Edits to a minibinder against a Mycoplasmopsis agalactiae helicase

The starting design was a 71-residue minibinder modelled with one strand and one helix lying against an ATP-dependent DNA helicase from Mycoplasmopsis agalactiae, possibly a single domain of that enzyme.

Target sequence: MNTKLQETAEKSDLKTIFVDDQEKCLTKIIENYHFENKNDNDSDITNQIQIISPFNKGTLGIEEINKKIQEKFNKNKNEDEKLNANGYSFYKNDKIMYLKNKNDLSNGDIGIINNIDKSESKMNTNFNKKEILLNSADLDNLTLCYACTVHKTQGSEFQKVILVLDPEKGNSFINKKLVYTAITRAKDELVIITSKQSFNKSINQRPAQRDTSLAKHIKIMHWKKKWSLFRKRQYCH

Starting binder: DDEEIEITTTRENGQLSYRKRTTDSDGDTRDRHVASLNEDNIDVVPLDDLDLDNAILKVFFNFRPTRRVLR

Predicted starting complex, target first:
């Protein structure tokens, strides 16, 4: 009898969420930080969902997002089973990234913490379906990876990507690149969170113009007509 | 004014589904302007903000999610 819940959990290919400030963007990231169960037996749990932000610092920087997502969604936070490094606390089940090349790991590898031994400053992790024991020296090369910058996603694909474009910062050229990069990283679902203005400037790349309301409406209606005619002619094989 | 807008677009059964959810400053939500379109009638575009809707459609038509056939 949960038809309403199933209906609200229906997939979308693209979700575009328009809010007008940084704190609302963060709220929307948290609200959308979920993914559907998959029947793909080969799926790595670390490639189910990824948050992408263009900035390291600030309200919508990956540092703040990583801390907020960890606070909200890691249910295994235990002060007796944590390790601190690089400005983060690490707990069991955290999503992490290794930042250096070594025998079993490469810079940019994404993994999960299985267990922490606080007394020995060690942790058991899983990277690429391999169990890796990390020691205290490795902690300097570790970061949370609930969120990362776009260049850290090179070569990776995720079932769901959440891309946040800061409504108060950013460059429309860079934002357009980020949107189209996120398209290549997302397999099933893409969520974009930004302001109307930032999105419009980035995708349409409109010059700053002082068009009258009438001239703007005529241009828009003309484009809609051209689009309709173009699509209709295409279906004639 | 202080509206939050959420637009979802989906390809299902060979059709485009375009759904707009608006949340006002009081927290009330409305689902409106849901359309099921195919490639032949894509000209049915929500008219609330033509530039924004155009930008969404540009991204949507470039995003082609993989719906894998079971192996």
């Amino acid at each position: 009898m949960n038809t309403k819940l199933q209906e609200t959990a229906e997939k979308s290919d693209l979700k575009t969420i328009f809010v007008d400030d940084q704190e609302k963007c963060l709220t929307k990231i948290i609200e959308n930080y979920h993914f559907e169960n998959k029947n793909d037996n080969d799926s790595d749990i670390t490639n189910q969902i990824q948050i992408i932000s263009p900035f390291n610092k600030g309200t919508l920087g990956i540092e703040e997002i990583n801390k907020k997502i960890q606070e909200k969604f890691n249910k295994n936070k235990n002060e007796d089973e944590k390790l601190n490094a690089n400005g983060y606390s690490f707990y069991k089940n955290d999503k992490i990234m290794y930042l250096k090349n070594k025998n079993d790991l490469s810079n940019g590898d994404i993994g999960i913490i299985n267990n922490i031994d606080k007394s020995e400053s060690k942790m058991n992790t899983n990277f690429n379906k391999k169990e890796i024991l990390l020691n205290s020296a490795d902690l300097d090369n570790l970061t949370l990876c609930y969120a990362c910058t776009v260049h850290k996603t090179q070569g990776s694909e995720f079932q769901k990507v959440i891309l946040v474009l800061d409504p108060e910062k950013g460059n429309s050229f860079i934002n357009k690149k980020l949107v189209y990069t996120a398209i290549t990283r997302a397999k099933d679902e893409l969520v974009i969170i930004t302001s109307k203005q930032s999105f419009n400037k980035s995708i349409n790349q409109r010059p700053a113009q002082r068009d009258t309301s009438l001239a703007k409406h005529i241009k828009i209606m003309h484009w809609k007509k051209k689009w309709s005619l173009f699509r209709k002619r295409q279906y004639c094989h | 004014d202080d509206e939050e807008i959420e637009i979802t677009t989906t390809r299902e059964n060979g059709q485009l589904s375009y759904r707009k959810r608006t949340t006002d400053s009081d927290g009330d939500t409305r689902d409106r302007h849901v359309a099921s379109l195919n490639e032949d009638n894509i000209d049915v575009v929500p008219l609330d903000d033509l530039d924004l809707d155009n930008a969404i459609l540009k991204v949507f038509f470039n995003f082609r999610p993989t719906r894998r056939v079971l192996r």

The binder's first strand paired through its backbone with target residues D13 to F18. Its helix set L52, A55, I56, V59, F60 and F63 against a largely nonpolar target surface that included L14, F18, I183, F199 and I203. All structures and effects described here were computed, with a prediction rather than an experiment deciding each outcome. Edits always refer to the binder, and each design was compared with the parent sequence, the best obtained up to that point.

1. The edit T9R replaced a strand threonine that made backbone hydrogen bonds with target D13 and L14. Predicted affinity was essentially unchanged, and the edit was not kept. Arginine preserved the pairing and added a salt bridge to target D13, but the pose shifted and binder R11 lost its bond to that residue. The gains and losses may have cancelled.

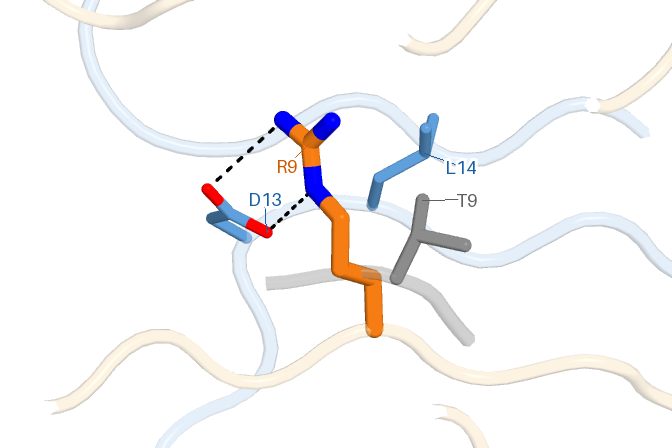
T9R near target D13 and L14, with the old binder laid onto the new pose; old side chains are gray, new ones orange and target residues blue. These views use one predicted model apiece and draw its polar contacts as dashes; the discussion ignores those that don't recur across predictions.

2. L52F altered a helix leucine that rested on target F18 and K196. The predicted effect was negative, so leucine stayed. The ring retained both partners and also reached target F199, while binder I5 and T8 lost packing contacts. The extra bulk probably disturbed the neighbouring strand.

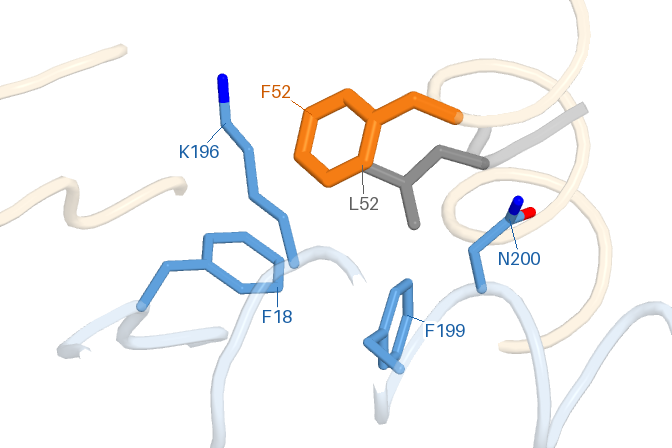
L52F with target F18, K196, F199 and N200.

3. In the helix, N54D put a negative charge on a residue that hydrogen-bonded to target N204 and lay against W223. Computed binding hardly moved, and the parent sequence was retained. Aspartate bonded to target W223 instead, suggesting that this position could exchange polar partners at little cost.

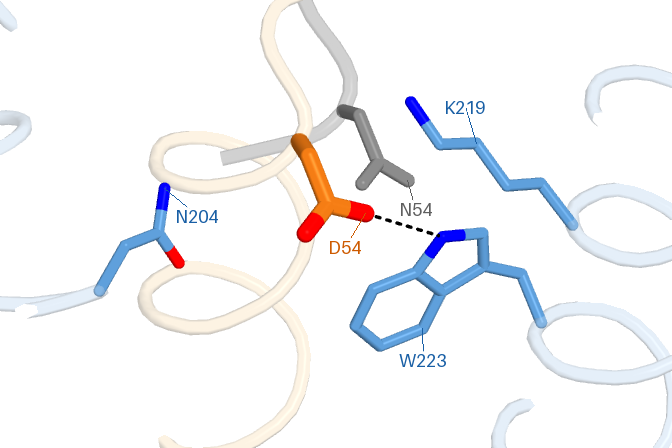
N54D with target N204, K219 and W223, the old binder overlaid on the new pose.

4. I42M changed a loop residue that had no consistent contact with the target. The design was level with the parent sequence by the score and was set aside. Methionine reached target K224, but a flexible contact at the periphery apparently added little.

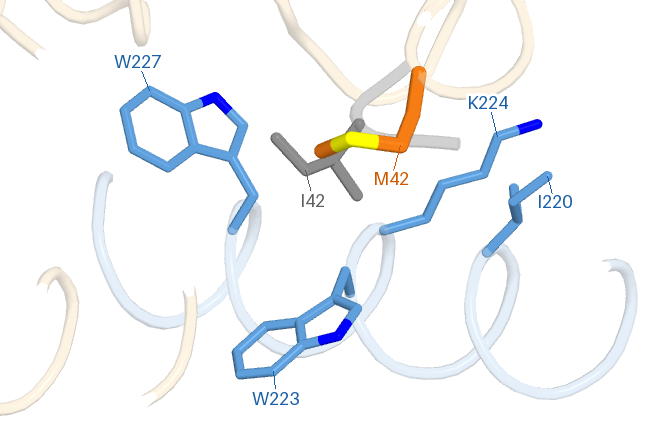
I42M with target I220, W223, K224 and W227, the old binder overlaid on the new pose.

5. A55Y substituted tyrosine for a helix alanine that sat against target F199 and I203. It was predicted to impair binding severely and was rejected. The complex could not be modelled with confidence, so no new contacts could be assigned. Most likely the helix lay too close to the target here to admit an aromatic ring.

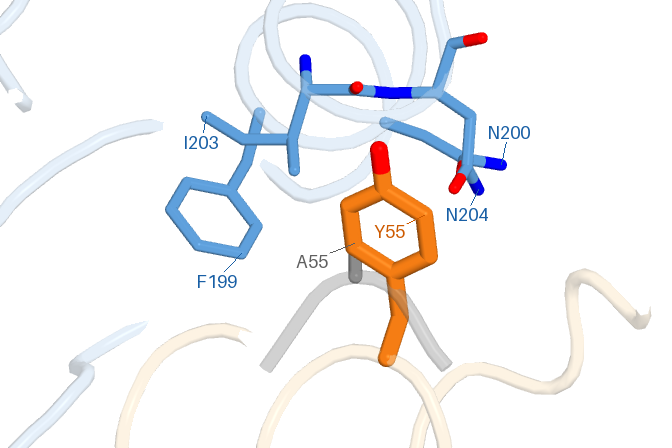
A55Y placed on the earlier pose, with target F199, N200, I203 and N204.

6. The next design was T10I + E39K + L47Q. Strand residue T10 had touched target S12, loop residue E39 had formed a salt bridge with target R231, and L47 had no stable partner. The predicted effect was neutral, and none of the edits was kept. I10 lay against target E10 and K11, K39 lost the salt bridge, and Q47 only grazed target K216 and I220. Either these positions mattered little or their effects offset one another.

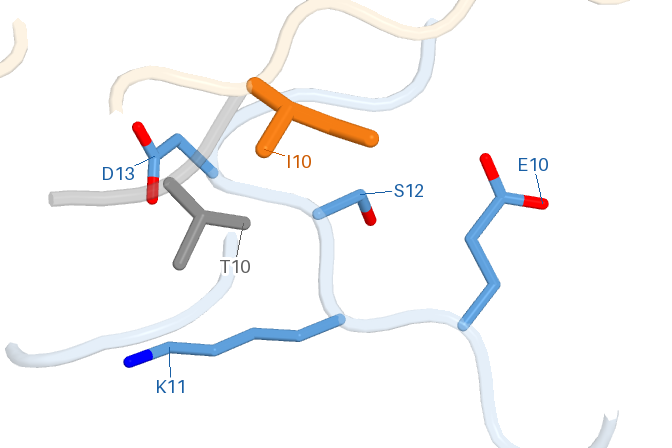
T10I with target E10, K11, S12 and D13.

7. L50F + F60M + F63R changed the helix. L50 had no regular target contact, F60 rested on target L14, and F63 nestled among target D13, I183, A186, E189 and L190. Computed binding went down sharply, and the design was discarded. No reliable pose emerged. Placing a charge in the partly nonpolar site of F63 was a plausible cause, although the edits were not tested separately.

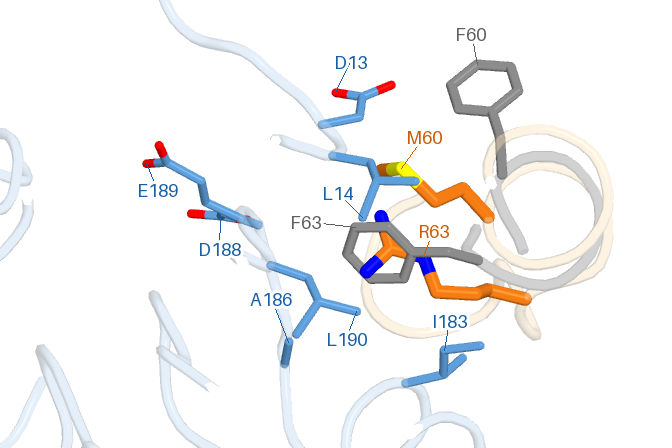
F63R and F60M placed on the earlier pose, with target D13, L14, I183, A186, D188, E189 and L190.

8. In E3D + V59F + F60L, the original strand glutamate only brushed target F18, V59 packed among target L14, I183, F199 and I203, and F60 covered target L14. This design was inferior by the score and went no further. D3 had no steady partner, F59 extended to target I192, and L60 barely reached target L14 and T16. The pose shifted and binder T9 lost its pairing with target D13. Redistributing bulk along the helix may have unseated it, but no single edit could be blamed.

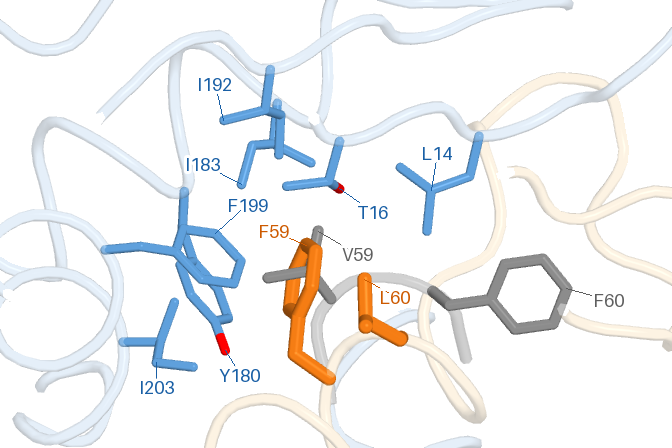
V59F and F60L with target L14, T16, Y180, I183, I192, F199 and I203.

9. I56A shortened a helix side chain that contacted target T16, F18 and F199. Predicted affinity was lower, and isoleucine was retained. Alanine made only glancing contact with target L14, T16 and F199, and the binder moved. The methyl group was presumably too small to fill the space beside the target's aromatic rings.

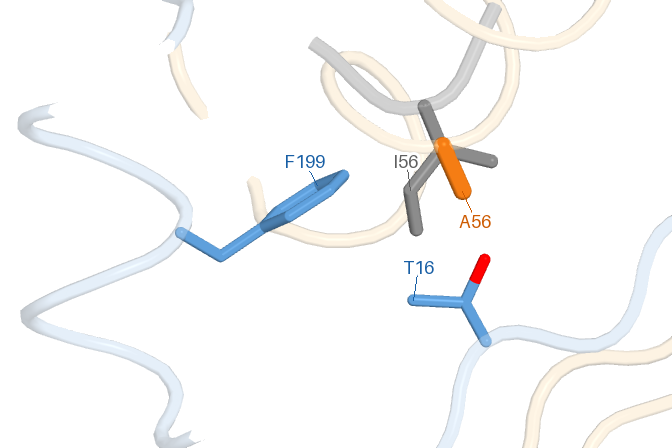
I56A with target T16 and F199, the old binder overlaid on the new pose.

10. I5K + L50E + K58L spanned strand and helix. I5 had paired with target F18 and packed against F18 and K196, L50 had no lasting contact, and K58 lay on target I203 while hydrogen-bonding to N204. The predicted effect was strongly negative, and the parent sequence stood. Without a trustworthy pose the cause remained uncertain, though lysine at position 5 would have exchanged nonpolar packing for a like charge near target K196.

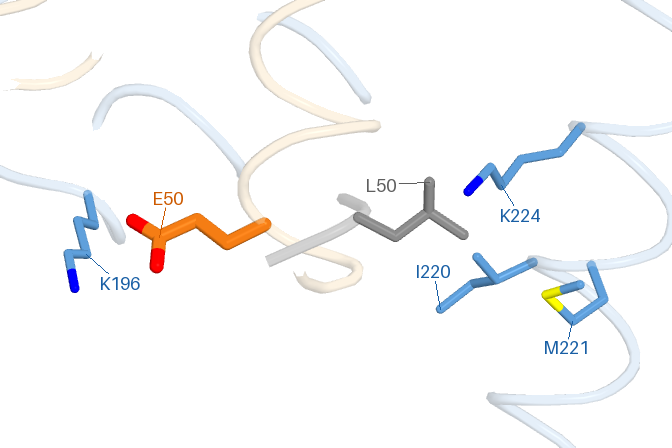
L50E placed on the earlier pose, with target K196, I220, M221 and K224.

11. I5W + T10E + I56S replaced the isoleucine beside target F18 and K196, the threonine on target S12, and the isoleucine against target T16, F18 and F199. The design was far inferior by the score and was dropped. Its placement on the target could not be predicted confidently. Tryptophan may have crowded target F18 while serine left a gap nearby, but this design could not separate those explanations.

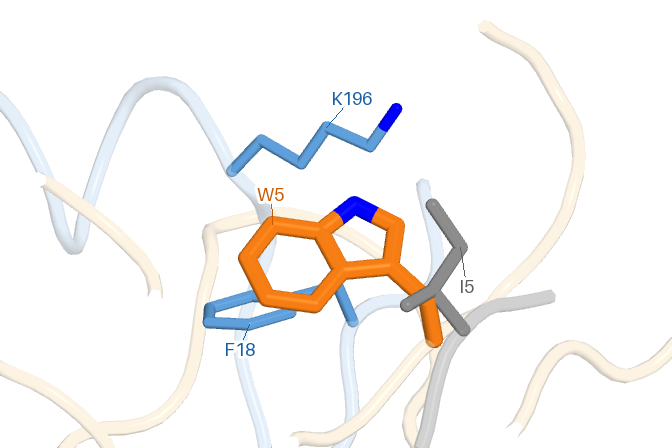
I5W placed on the earlier pose, with target F18 and K196.

12. I7V removed one carbon from a strand residue whose backbone paired with target T16. The edit was predicted to improve binding, and this design became the parent sequence. Valine kept the pairing and gained a further backbone hydrogen bond to target T16, although binder T8 lost contact with target K15. A smaller side chain that was still β-branched, and thus suited to a strand, may have let the chains settle together better.

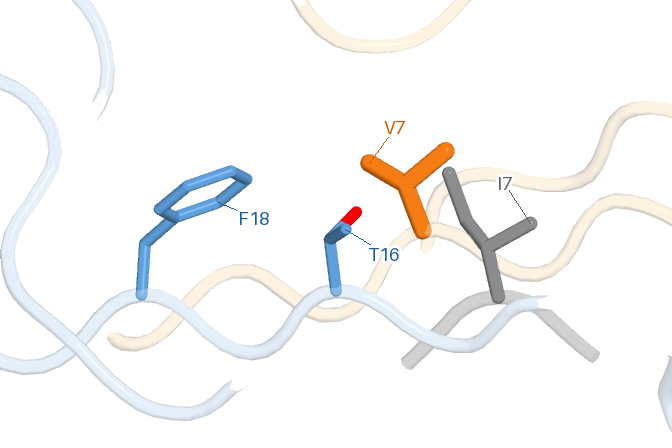
I7V with target T16 and F18.

13. V7H put histidine in place of that valine, which was bonded to target T16. Predicted affinity was much lower, so valine remained. Histidine leaned on target F18, the bonds to T16 disappeared, and in the shifted pose binder L52 lost target F18 and K196. A larger, more polar ring seemed to disrupt both the strand pairing and the adjacent helix packing.

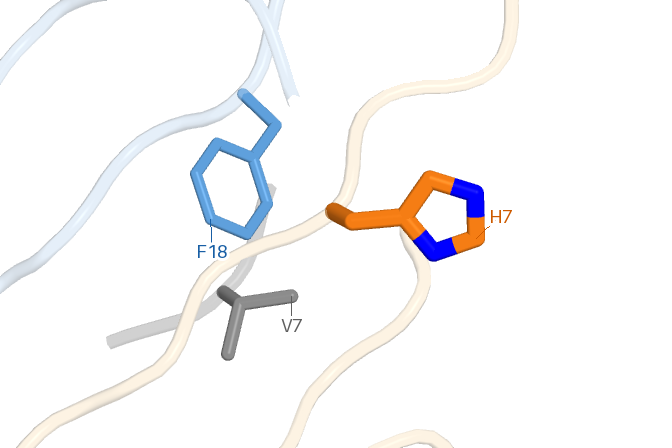
V7H with target F18, the old binder overlaid on the new pose.

14. D2W + L50D + T66V was also built on the I7V sequence. In that model, loop residue D2 lay near the like-charged target D20, helix residue L50 contacted target D211, K216 and K219, and loop residue T66 skimmed target K187. Computed binding went up, and all three edits entered the parent sequence. W2 packed against target K24, D50 and V66 made no steady contacts, and the pose shifted, with binder F60 now touching target D13. Trading charge repulsion for packing at position 2 could explain the gain, but that edit was never isolated.

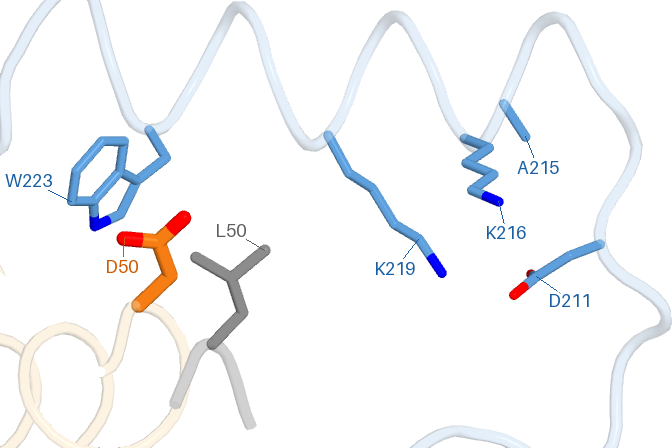
L50D with target D211, A215, K216, K219 and W223.

15. I56S, now made alone, replaced the helix isoleucine resting on target F18 and F199. It was predicted to impair binding greatly and was not adopted. Serine scarcely touched the surrounding target residues, the pose moved, and binder E4, I5 and V7 lost contacts. Together with I56A, this suggested a need for nonpolar bulk, with a hydroxyl especially ill suited to the site.

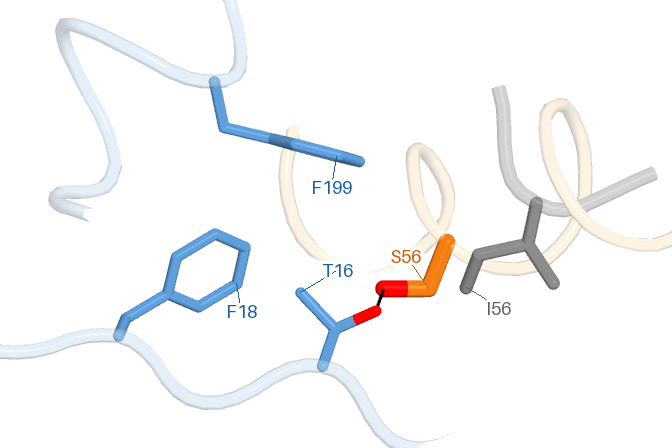
I56S with target T16, F18 and F199, the old binder overlaid on the new pose.

16. L52K introduced a positive charge at the helix leucine lying against target F18 and K196. Computed binding went down steeply, leaving the parent sequence in place. Lysine lost target F18 but stayed beside K196, and the binder shifted, losing backbone hydrogen bonds from V7, R11 and D51. Poorer nonpolar packing and the neighbouring like charge were probable causes.

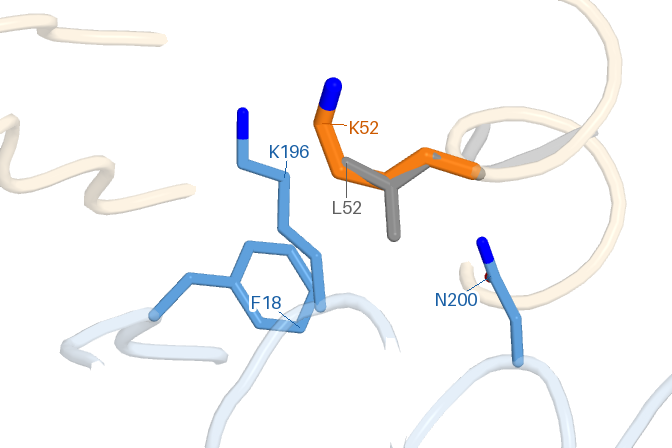
L52K with target F18, K196 and N200, the old binder overlaid on the new pose.

The best sequence overall was design 14, carrying D2W + I7V + L50D + T66V. Its interface was modelled with confidence, and its predicted affinity was much higher than that of the starting design.

Final binder: DWEEIEVTTTRENGQLSYRKRTTDSDGDTRDRHVASLNEDNIDVVPLDDDDLDNAILKVFFNFRPVRRVLR

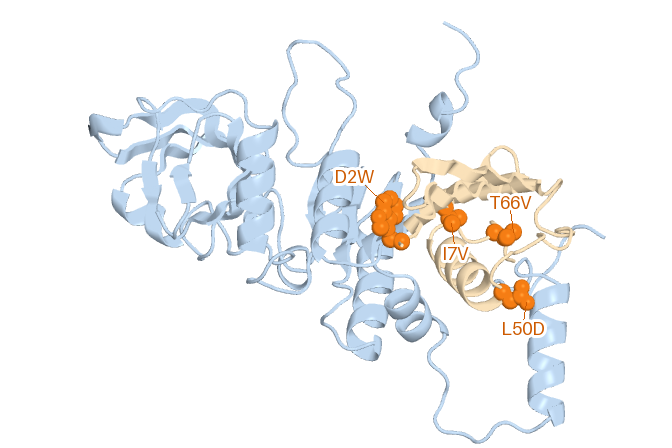
The whole final complex, with the target pale blue, the binder pale orange and side chains that differ from the start as orange spheres.

For this target, the predictions favored a strand paired with target L14, T16 and F18 through binder positions 9, 7 and 5, beside a closely fitted nonpolar helix. Position 7 did best with a small β-branched valine. The helix called for leucine at 52, a small residue such as alanine at 55, and a substantial aliphatic side chain such as isoleucine at 56, together covering target F18, F199 and I203. I5, V59, F60 and F63 also carried the interface and appeared worth preserving, although they were changed only in combinations. Tryptophan at 2 and aspartate at 50 were compatible with a predicted gain, while the edits at 9, 42 and 54 made little difference. The changes to avoid were rings at 7, 52 or 55, a positive charge at 52, and small or polar residues at 56.